# Editing a nanobody against an IrrE-like protein

The target is the IrrE N-terminal-like domain-containing protein from Facklamia hominis.

Target sequence: MLDKIKVGGIDYQIVLKDLDTRGDDKNGQQLGWCVMGDNLIEINEKIHKTRQDQTLIHELTHAMFFEAGLEDEEDLVNRLGLILYQVLKDNDFSWLRR

Starting nanobody, numbered sequentially along the chain: QVQLQESGGGLVQAGDSLRLSCAASGRDASRYLIGWFRQAPGKEREFVAGISSSGRSTHYADFVKGRFTISRDNVKNTVYLQMNSLKPEDTAVYYCAAIRSSRISSREEHYKYWGQGTQVTVSS

Backbone model:
């Protein structure tokens, strides 16, 4: 898992943490969240790694909307985050670094 | 930075309704998630309800579900807490608080900006 990610020139820290004890809904498992004011993404350490990776891209999508000055509507973030995850998983972007 | 000002508190009788307002001002005030908290005398501050910056997501503490409704008007940068069927145990100072996050939190230590509070007193 990445431990940081740059979004719009801002370094966000990525932390694995037990988020089951942070859930305020007895029956809800919190997968992750982004605290844009702290440049922080927390991902639940108790979930499967594939779900952690997917959740990270979901929270990254929130951060991207925020840093772009756009509203991060949850249904839009869900849709774009899933596609972004697939794009990143299915393609090699290392050529952009060269 | 956001500044928050609560209003709408007062003295009411059991069964009455009140609407609290949280006016937000400052840069990007509409981008903040707002939570309502309350503190009764001798008790710790507790979460009441929260609303996302868009107003599309809401979360309520178990003790107020069905009686309170949170909403927001981003043209006026104001969040409302409609409190119906008030009980004496709802007597408290009510605070609004703000954070920039992707999710509503019921934990007061996550909120960075706080209003001064408004007193709600419900008599029998």
């Amino acid at each position: 898992m990445l431990d940081k990610i740059k979004v719009g020139g801002i370094d966000y820290q990525i932390v694995l943490k037990d988020l089951d004890t942070r859930g305020d809904d007895k029956n809800g498992q919190q997968l992750g969240w982004c605290v844009m004011g702290d440049n922080l993404i927390e991902i639940n350490e108790k979930i499967h790694k594939t779900r952690q990776d997917q959740t990270l891209i979901h929270e990254l999508t929130h951060a991207m909307f925020f840093e772009a000055g756009l509203e991060d509507e949850e249904d839009l973030v869900n849709r774009l985050g899933l596609i972004l995850y697939q794009v990143l998983k299915d393609n090699d972007f290392s050529w952009l670094r060269r | 930075q956001v500044q928050l000002q609560e209003s709408g508190g007062g003295l009411v009788q059991a069964g009455d309704s009140l609407r609290l307002s949280c006016a937000a001002s400052g840069r990007d005030a509409s981008r903040y998630l707002i939570g309502w908290f309350r503190q009764a005398p001798g008790k710790e501050r507790e979460f009441v309800a929260g609303i996302s910056s868009s107003g599309r997501s809401t979360h309520y503490a178990d003790f107020v579900k069905g009686r309170f409704t949170i909403s927001r008007d981003n043209v006026k940068n104001t969040v409302y807490l409609q409190m119906n069927s008030l009980k004496p145990e709802d007597t408290a100072v009510y605070y609004c608080a703000a954070i920039r996050s992707s999710r509503i939190s019921s934990r007061e230590e996550h909120y960075k900006y706080w209003g001064q509070g408004t007193q709600v007193t419900v008599s029998s």

All structures and changes in binding described here come from computation, not experiment.

## CDR3 along the target's Gly32–Val35 strand

The first design makes three CDR3 edits, S102P/S105N/S106V, and comes out far behind the starting nanobody in the prediction. Originally, binder Ser102 pairs its backbone with target Cys34, hydrogen-bonds to target Glu59 and rests against target His62. Binder Ser105 lies on target Trp33, while binder Ser106 has no steady partner. The variant cannot be placed confidently, and this design alone cannot single out a cause. The starting sequence remains the template for further edits.

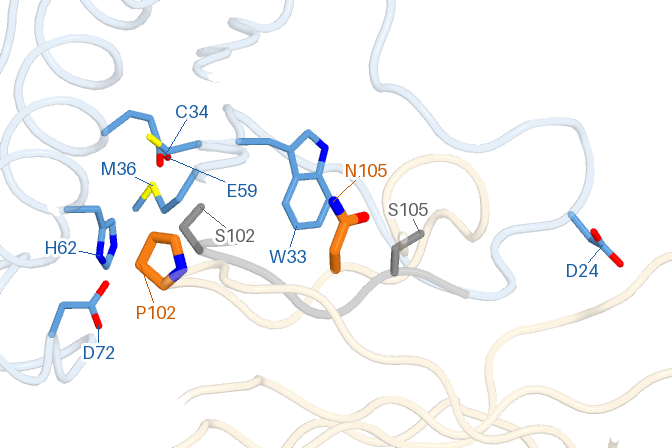
S102P and S105N near target Trp33, Cys34, Glu59 and His62, with old side chains gray, new ones orange and target residues blue. Dashes in these pictures mark polar contacts in a single prediction; some don't hold up in repeat predictions, and the text doesn't count them.

S101A, also in CDR3, is favored by the calculation. Both serine and alanine sit against target Trp33, so the contact is unchanged. Shedding a hydroxyl may simply suit that aromatic surface. This design becomes the template.

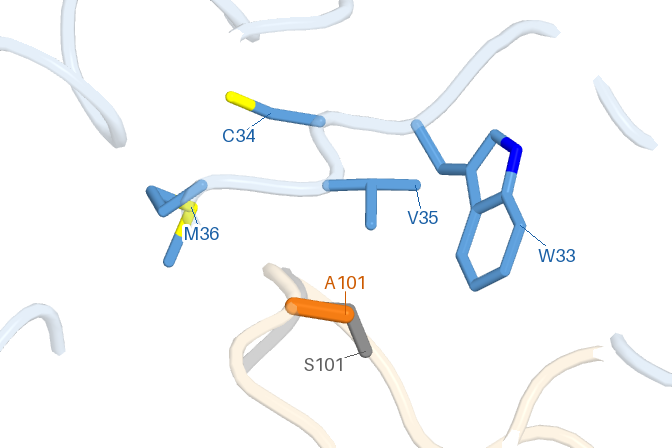
S101A beside target Trp33, Cys34, Val35 and Met36.

A101T/R103Y/E109R falls far behind the new template in the prediction. Before these CDR3 edits, binder Arg103 forms a salt bridge with target Glu59, hydrogen-bonds to the backbone of target Gly32 and, like binder Ala101, touches target Trp33. Binder Glu109 makes no consistent contact. No reliable pose emerges afterward. Tyrosine cannot supply the salt bridge, but the branched threonine or the charge reversal could also matter.

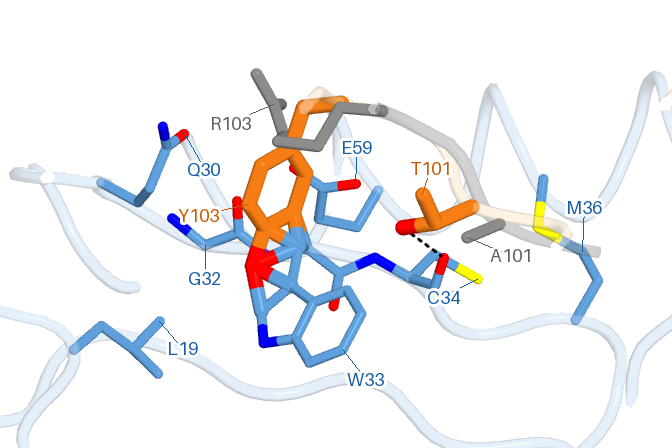
R103Y and A101T with target Gly32, Trp33 and Glu59.

With S106E, predicted binding stays about level. Binder Ser106 only grazes target Asp24, and glutamate merely brushes target Asp24, Asp25 and Lys26. Elsewhere, binder His110 loses its hydrogen bond to target Arg22. The edited side chain seems too peripheral to matter much here, and the template keeps serine.

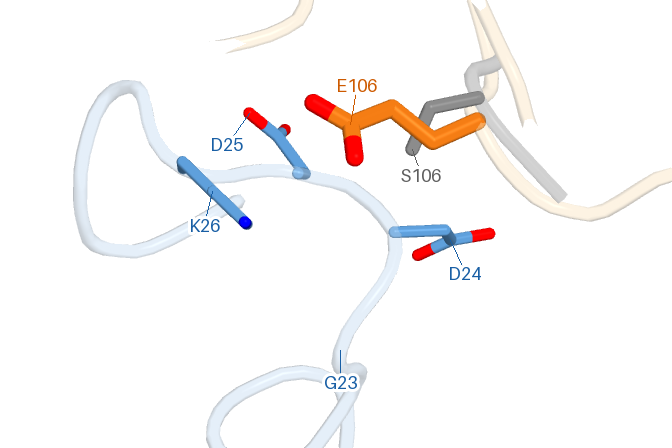
S106E beside target Asp24, Asp25 and Lys26.

S102P on its own is strongly disfavored by the calculation. Serine's contacts with target Cys34, Glu59 and His62 give way to an uncertain pose. Proline lacks both a backbone NH and a hydroxyl, so it probably disrupts the hydrogen bonding along the strand.

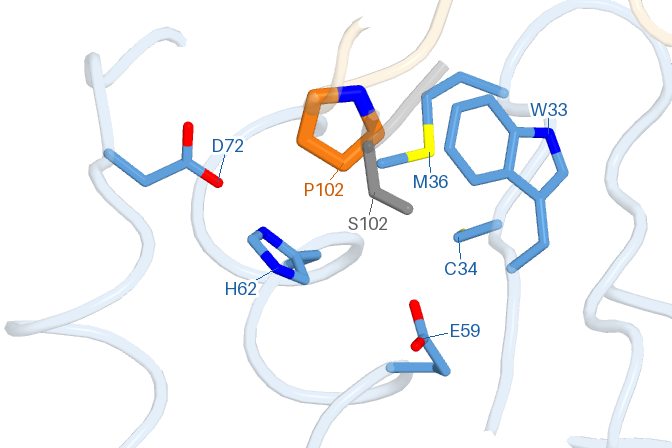
S102P among target Cys34, Glu59 and His62.

## CDR3 at target Arg22 and Cys34

Farther along CDR3, H110D comes out ahead in the prediction. Histidine hydrogen-bonds to target Arg22, whereas aspartate forms a salt bridge with it, and both lean on target Trp33. A negative charge facing the arginine likely explains the gain. Asp110 joins Ala101 in the template.

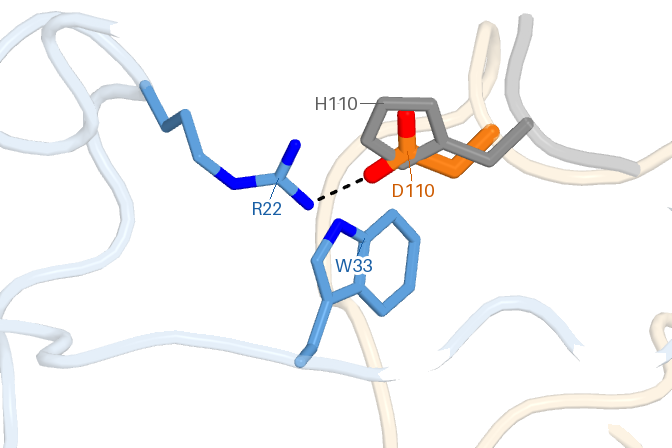
H110D with target Arg22 and Trp33.

Applied to this updated template, S102P lands far behind in the prediction. Where serine pairs with target Cys34, proline again yields no dependable complex. The new salt bridge apparently cannot compensate for disturbing that pairing.

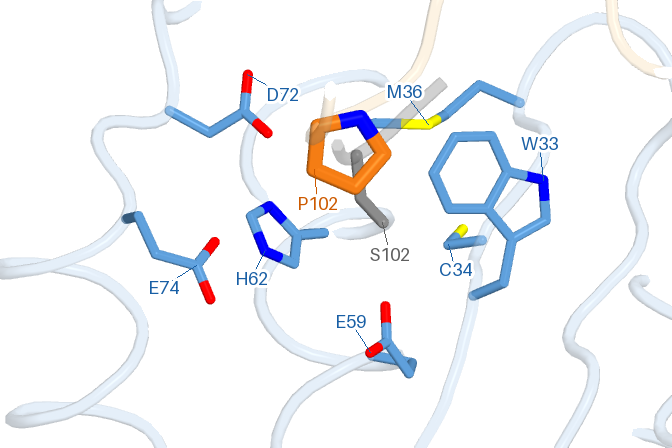
S102P near target Trp33, Cys34, Glu59 and His62.

S102F puts an aromatic ring at the same position, and the calculation heavily disfavors it. Phenylalanine retains a backbone NH, yet the variant's placement is also uncertain. It has no hydroxyl to offer target Glu59 and may be too large for the space beside target Cys34 and His62.

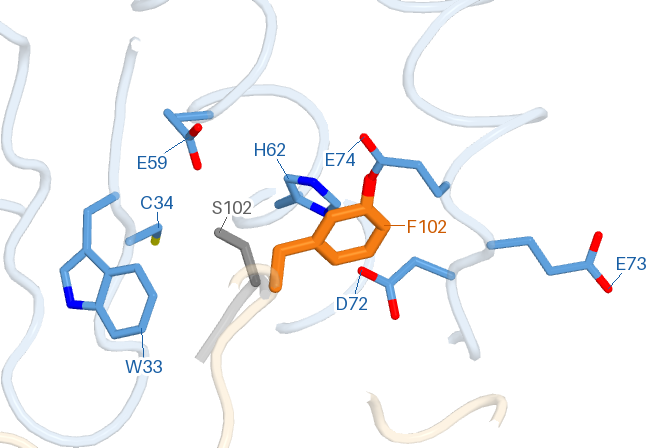
S102F among target Cys34, Glu59 and His62.

The CDR3 combination A101P/R103K/R107G trails far behind in the prediction. In the template, binder Ala101 and Arg103 both contact target Trp33, while binder Arg107 lies against target Arg22 and hydrogen-bonds to its backbone despite their like charges. The variant has no trustworthy pose to compare. Proline could distort the loop, lysine offers fewer hydrogen bonds than arginine, and glycine adds flexibility, but these effects cannot be separated.

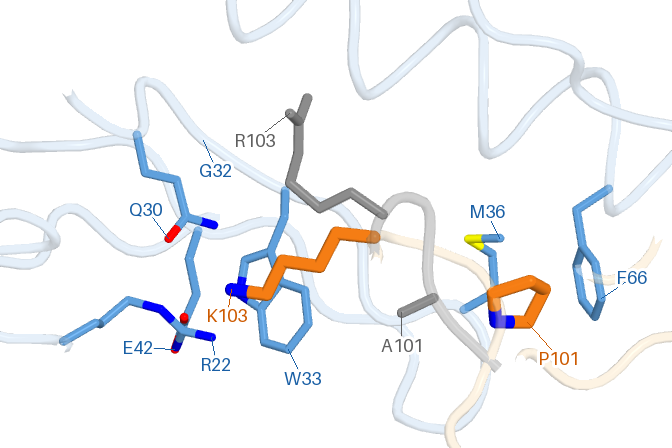
R103K and A101P, laid onto the template's pose, near target Gln30, Gly32 and Trp33.

D110I is disfavored by a wide margin in the calculation. Isoleucine preserves the packing against target Trp33 but gives up the salt bridge to target Arg22. Aspartate thus leads both histidine and isoleucine, suggesting that charge pairing matters more here than hydrophobic surface.

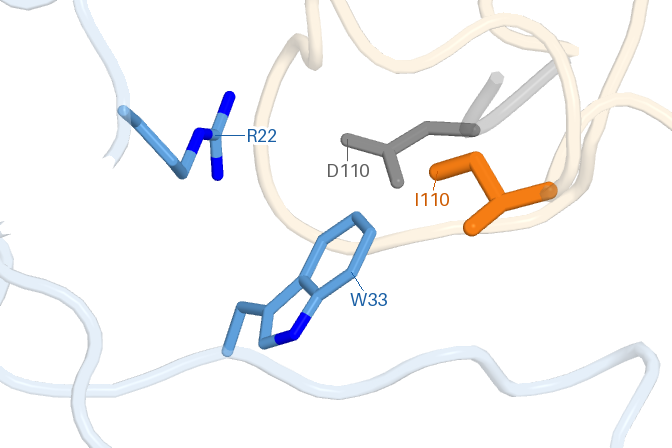
D110I with target Arg22 and Trp33.

## CDR2 and the target's acidic loop

S54K, in CDR2, comes out behind in the prediction. Serine hydrogen-bonds to target Glu73, while lysine instead rests against target Glu71 without forming a salt bridge. Positive charge near an acidic loop is no guarantee of a gain, and the short, well-placed hydrogen bond appears to be worth more.

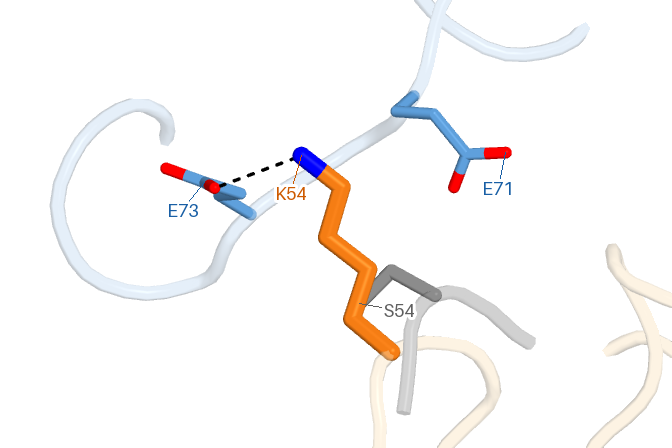
S54K beside target Glu71 and Glu73.

## CDR3 around target Trp33 and Phe66

Back in CDR3, I99V/S105N/R107Q is strongly disfavored by the calculation. Binder Ile99 packs against target Trp33 and Val35, whereas valine hardly reaches the latter. Binder Asn105 stays on target Trp33, but binder Gln107 only skims target Thr21 and Arg22, losing arginine's hydrogen bond. New hydrogen bonds link binder His59 to target Asp24 and binder Ser106 to the backbone of target Gly23. Looser packing may outweigh these, though no edit is isolated.

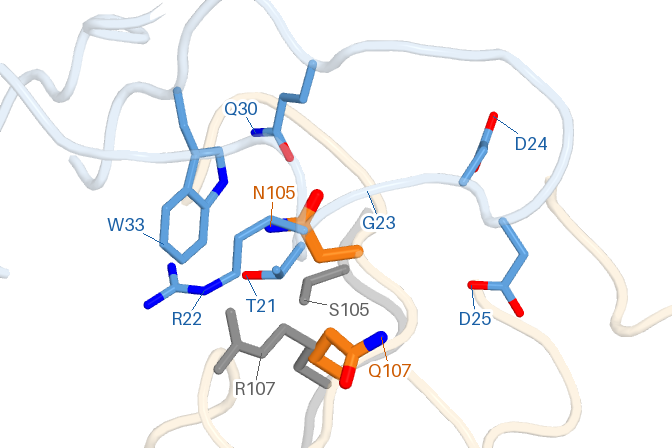
S105N and R107Q near target Thr21, Arg22 and Trp33.

R103P leaves the design far behind in the prediction. Arginine engages target Gly32, Trp33 and Glu59, while the proline variant settles into no convincing pose. Either removing the long, charged side chain or constraining the backbone next to binder Ser102 could be responsible.

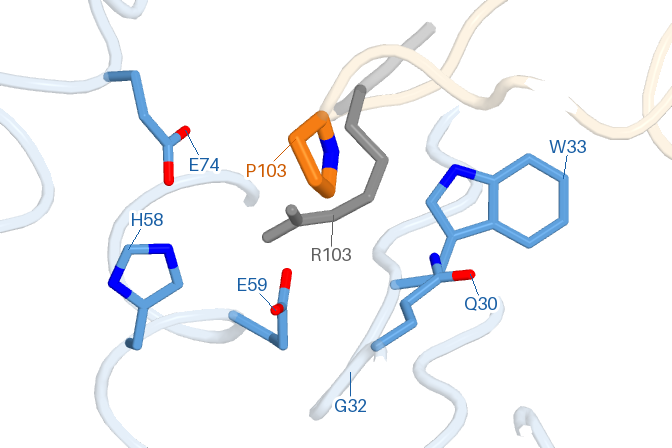
R103P with target Gly32, Trp33 and Glu59.

R100L moves the design ahead in the prediction. Leucine keeps arginine's backbone hydrogen bonds to target Met36 and Gly37 and its packing against target Gly37 and Phe66, while binder Ile99 loses touch with target Val35. The contacts alone do not explain the gain, although a nonpolar side chain plausibly suits this hydrophobic patch. Leu100 enters the template.

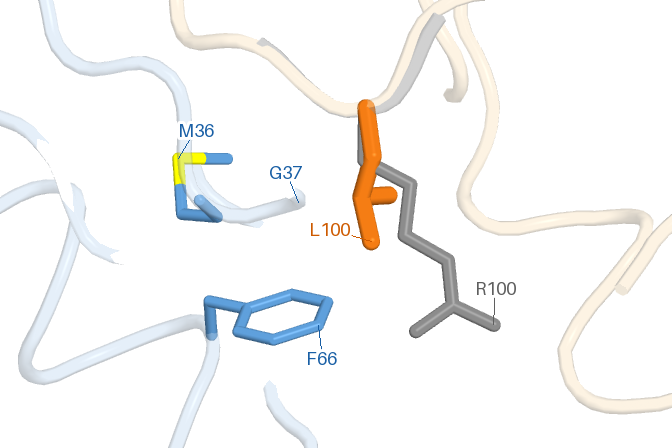
R100L beside target Met36, Gly37 and Phe66.

## CDR3 at target Asp24 and His62

S105P/S106T/R107L is favored by the calculation. Binder Pro105 sits against target Trp33, which serine only brushes in the current template. Binder Thr106 keeps the hydrogen bond that serine now makes to target Asp24. Binder Leu107 still contacts target Arg22, without placing a second positive charge beside it, and binder Arg103 gains a salt bridge to target Asp24. Closer packing and better electrostatics may both contribute, but no single edit can be credited. All three carry forward.

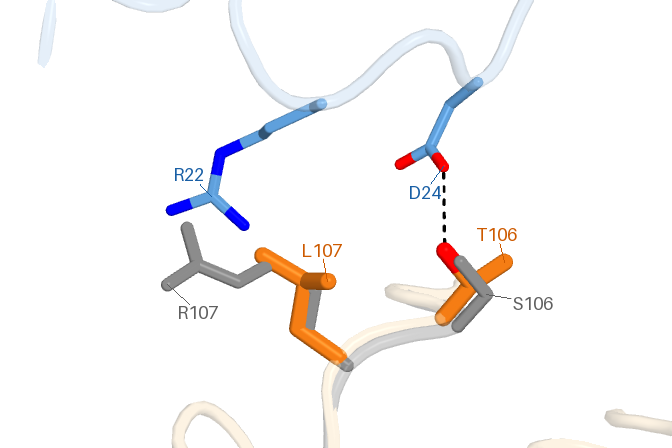
R107L and S106T with target Arg22 and Asp24.

S102H comes out far behind this template in the prediction. Histidine retains serine's contacts with target Cys34, Glu59 and His62, adding a hydrogen bond to that histidine and packing against target Trp33 and Met36. However, binder Arg31 in CDR1 loses contact with target Gly69, and binder Ser54 loses its hydrogen bond to target Glu73. The larger ring may shift the nanobody, gaining local contacts at the expense of the wider fit.

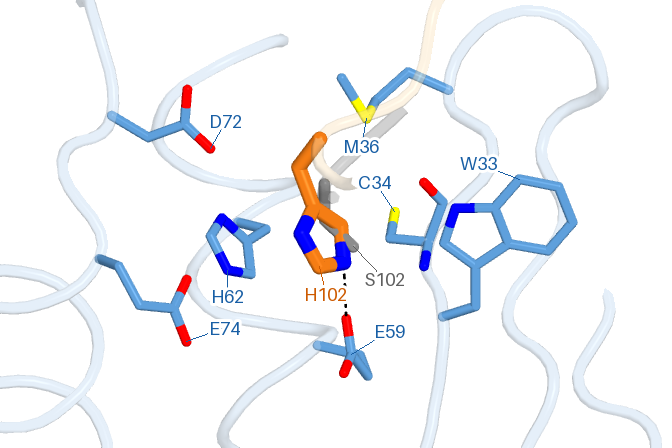
S102H among target Trp33, Cys34, Met36, Glu59 and His62.

## The whole interface

The best design carries R100L/S101A/S105P/S106T/R107L/H110D. It comes out far ahead of the starting nanobody in the prediction, with a confidently modelled interface.

Final sequence: QVQLQESGGGLVQAGDSLRLSCAASGRDASRYLIGWFRQAPGKEREFVAGISSSGRSTHYADFVKGRFTISRDNVKNTVYLQMNSLKPEDTAVYYCAAILASRIPTLEEDYKYWGQGTQVTVSS

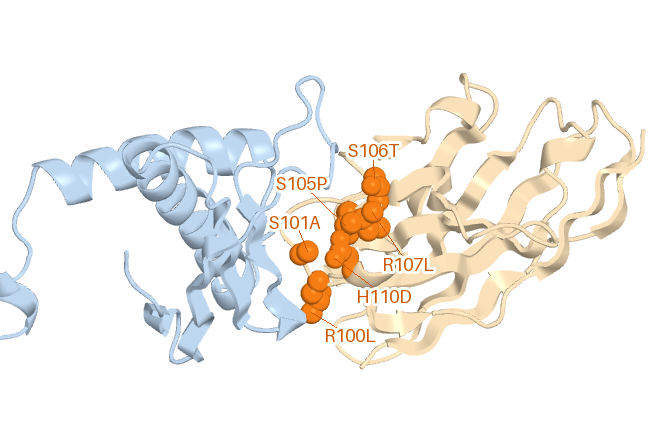
The final complex, with the target pale blue, the binder pale orange and side chains that differ from the start as orange spheres.

The predictions favor a CDR3 whose backbone pairs with target Cys34, Met36 and Gly37. Binder position 102 does best with a small, polar serine and position 100 with a nonpolar leucine. Binder Ile99, Ala101 and Pro105 give target Trp33 nonpolar neighbors, while an acidic residue at binder position 110 complements target Arg22, with binder Leu107 alongside.

The favored design also keeps binder Arg103, which ends up against target Gln30 and Trp33 and joins binder Thr106 in engaging target Asp24. Around this core, binder Ser54 and Arg56 meet target Glu73, binder Lys112 pairs with target Asp38, and binder Arg31 contacts target Phe66, Gly69 and Leu70.

On the binder, the predictions argue against proline or a bulky ring at 102, proline at 103, lysine at 54, and trading the negative charge at 110 for a hydrophobic side chain.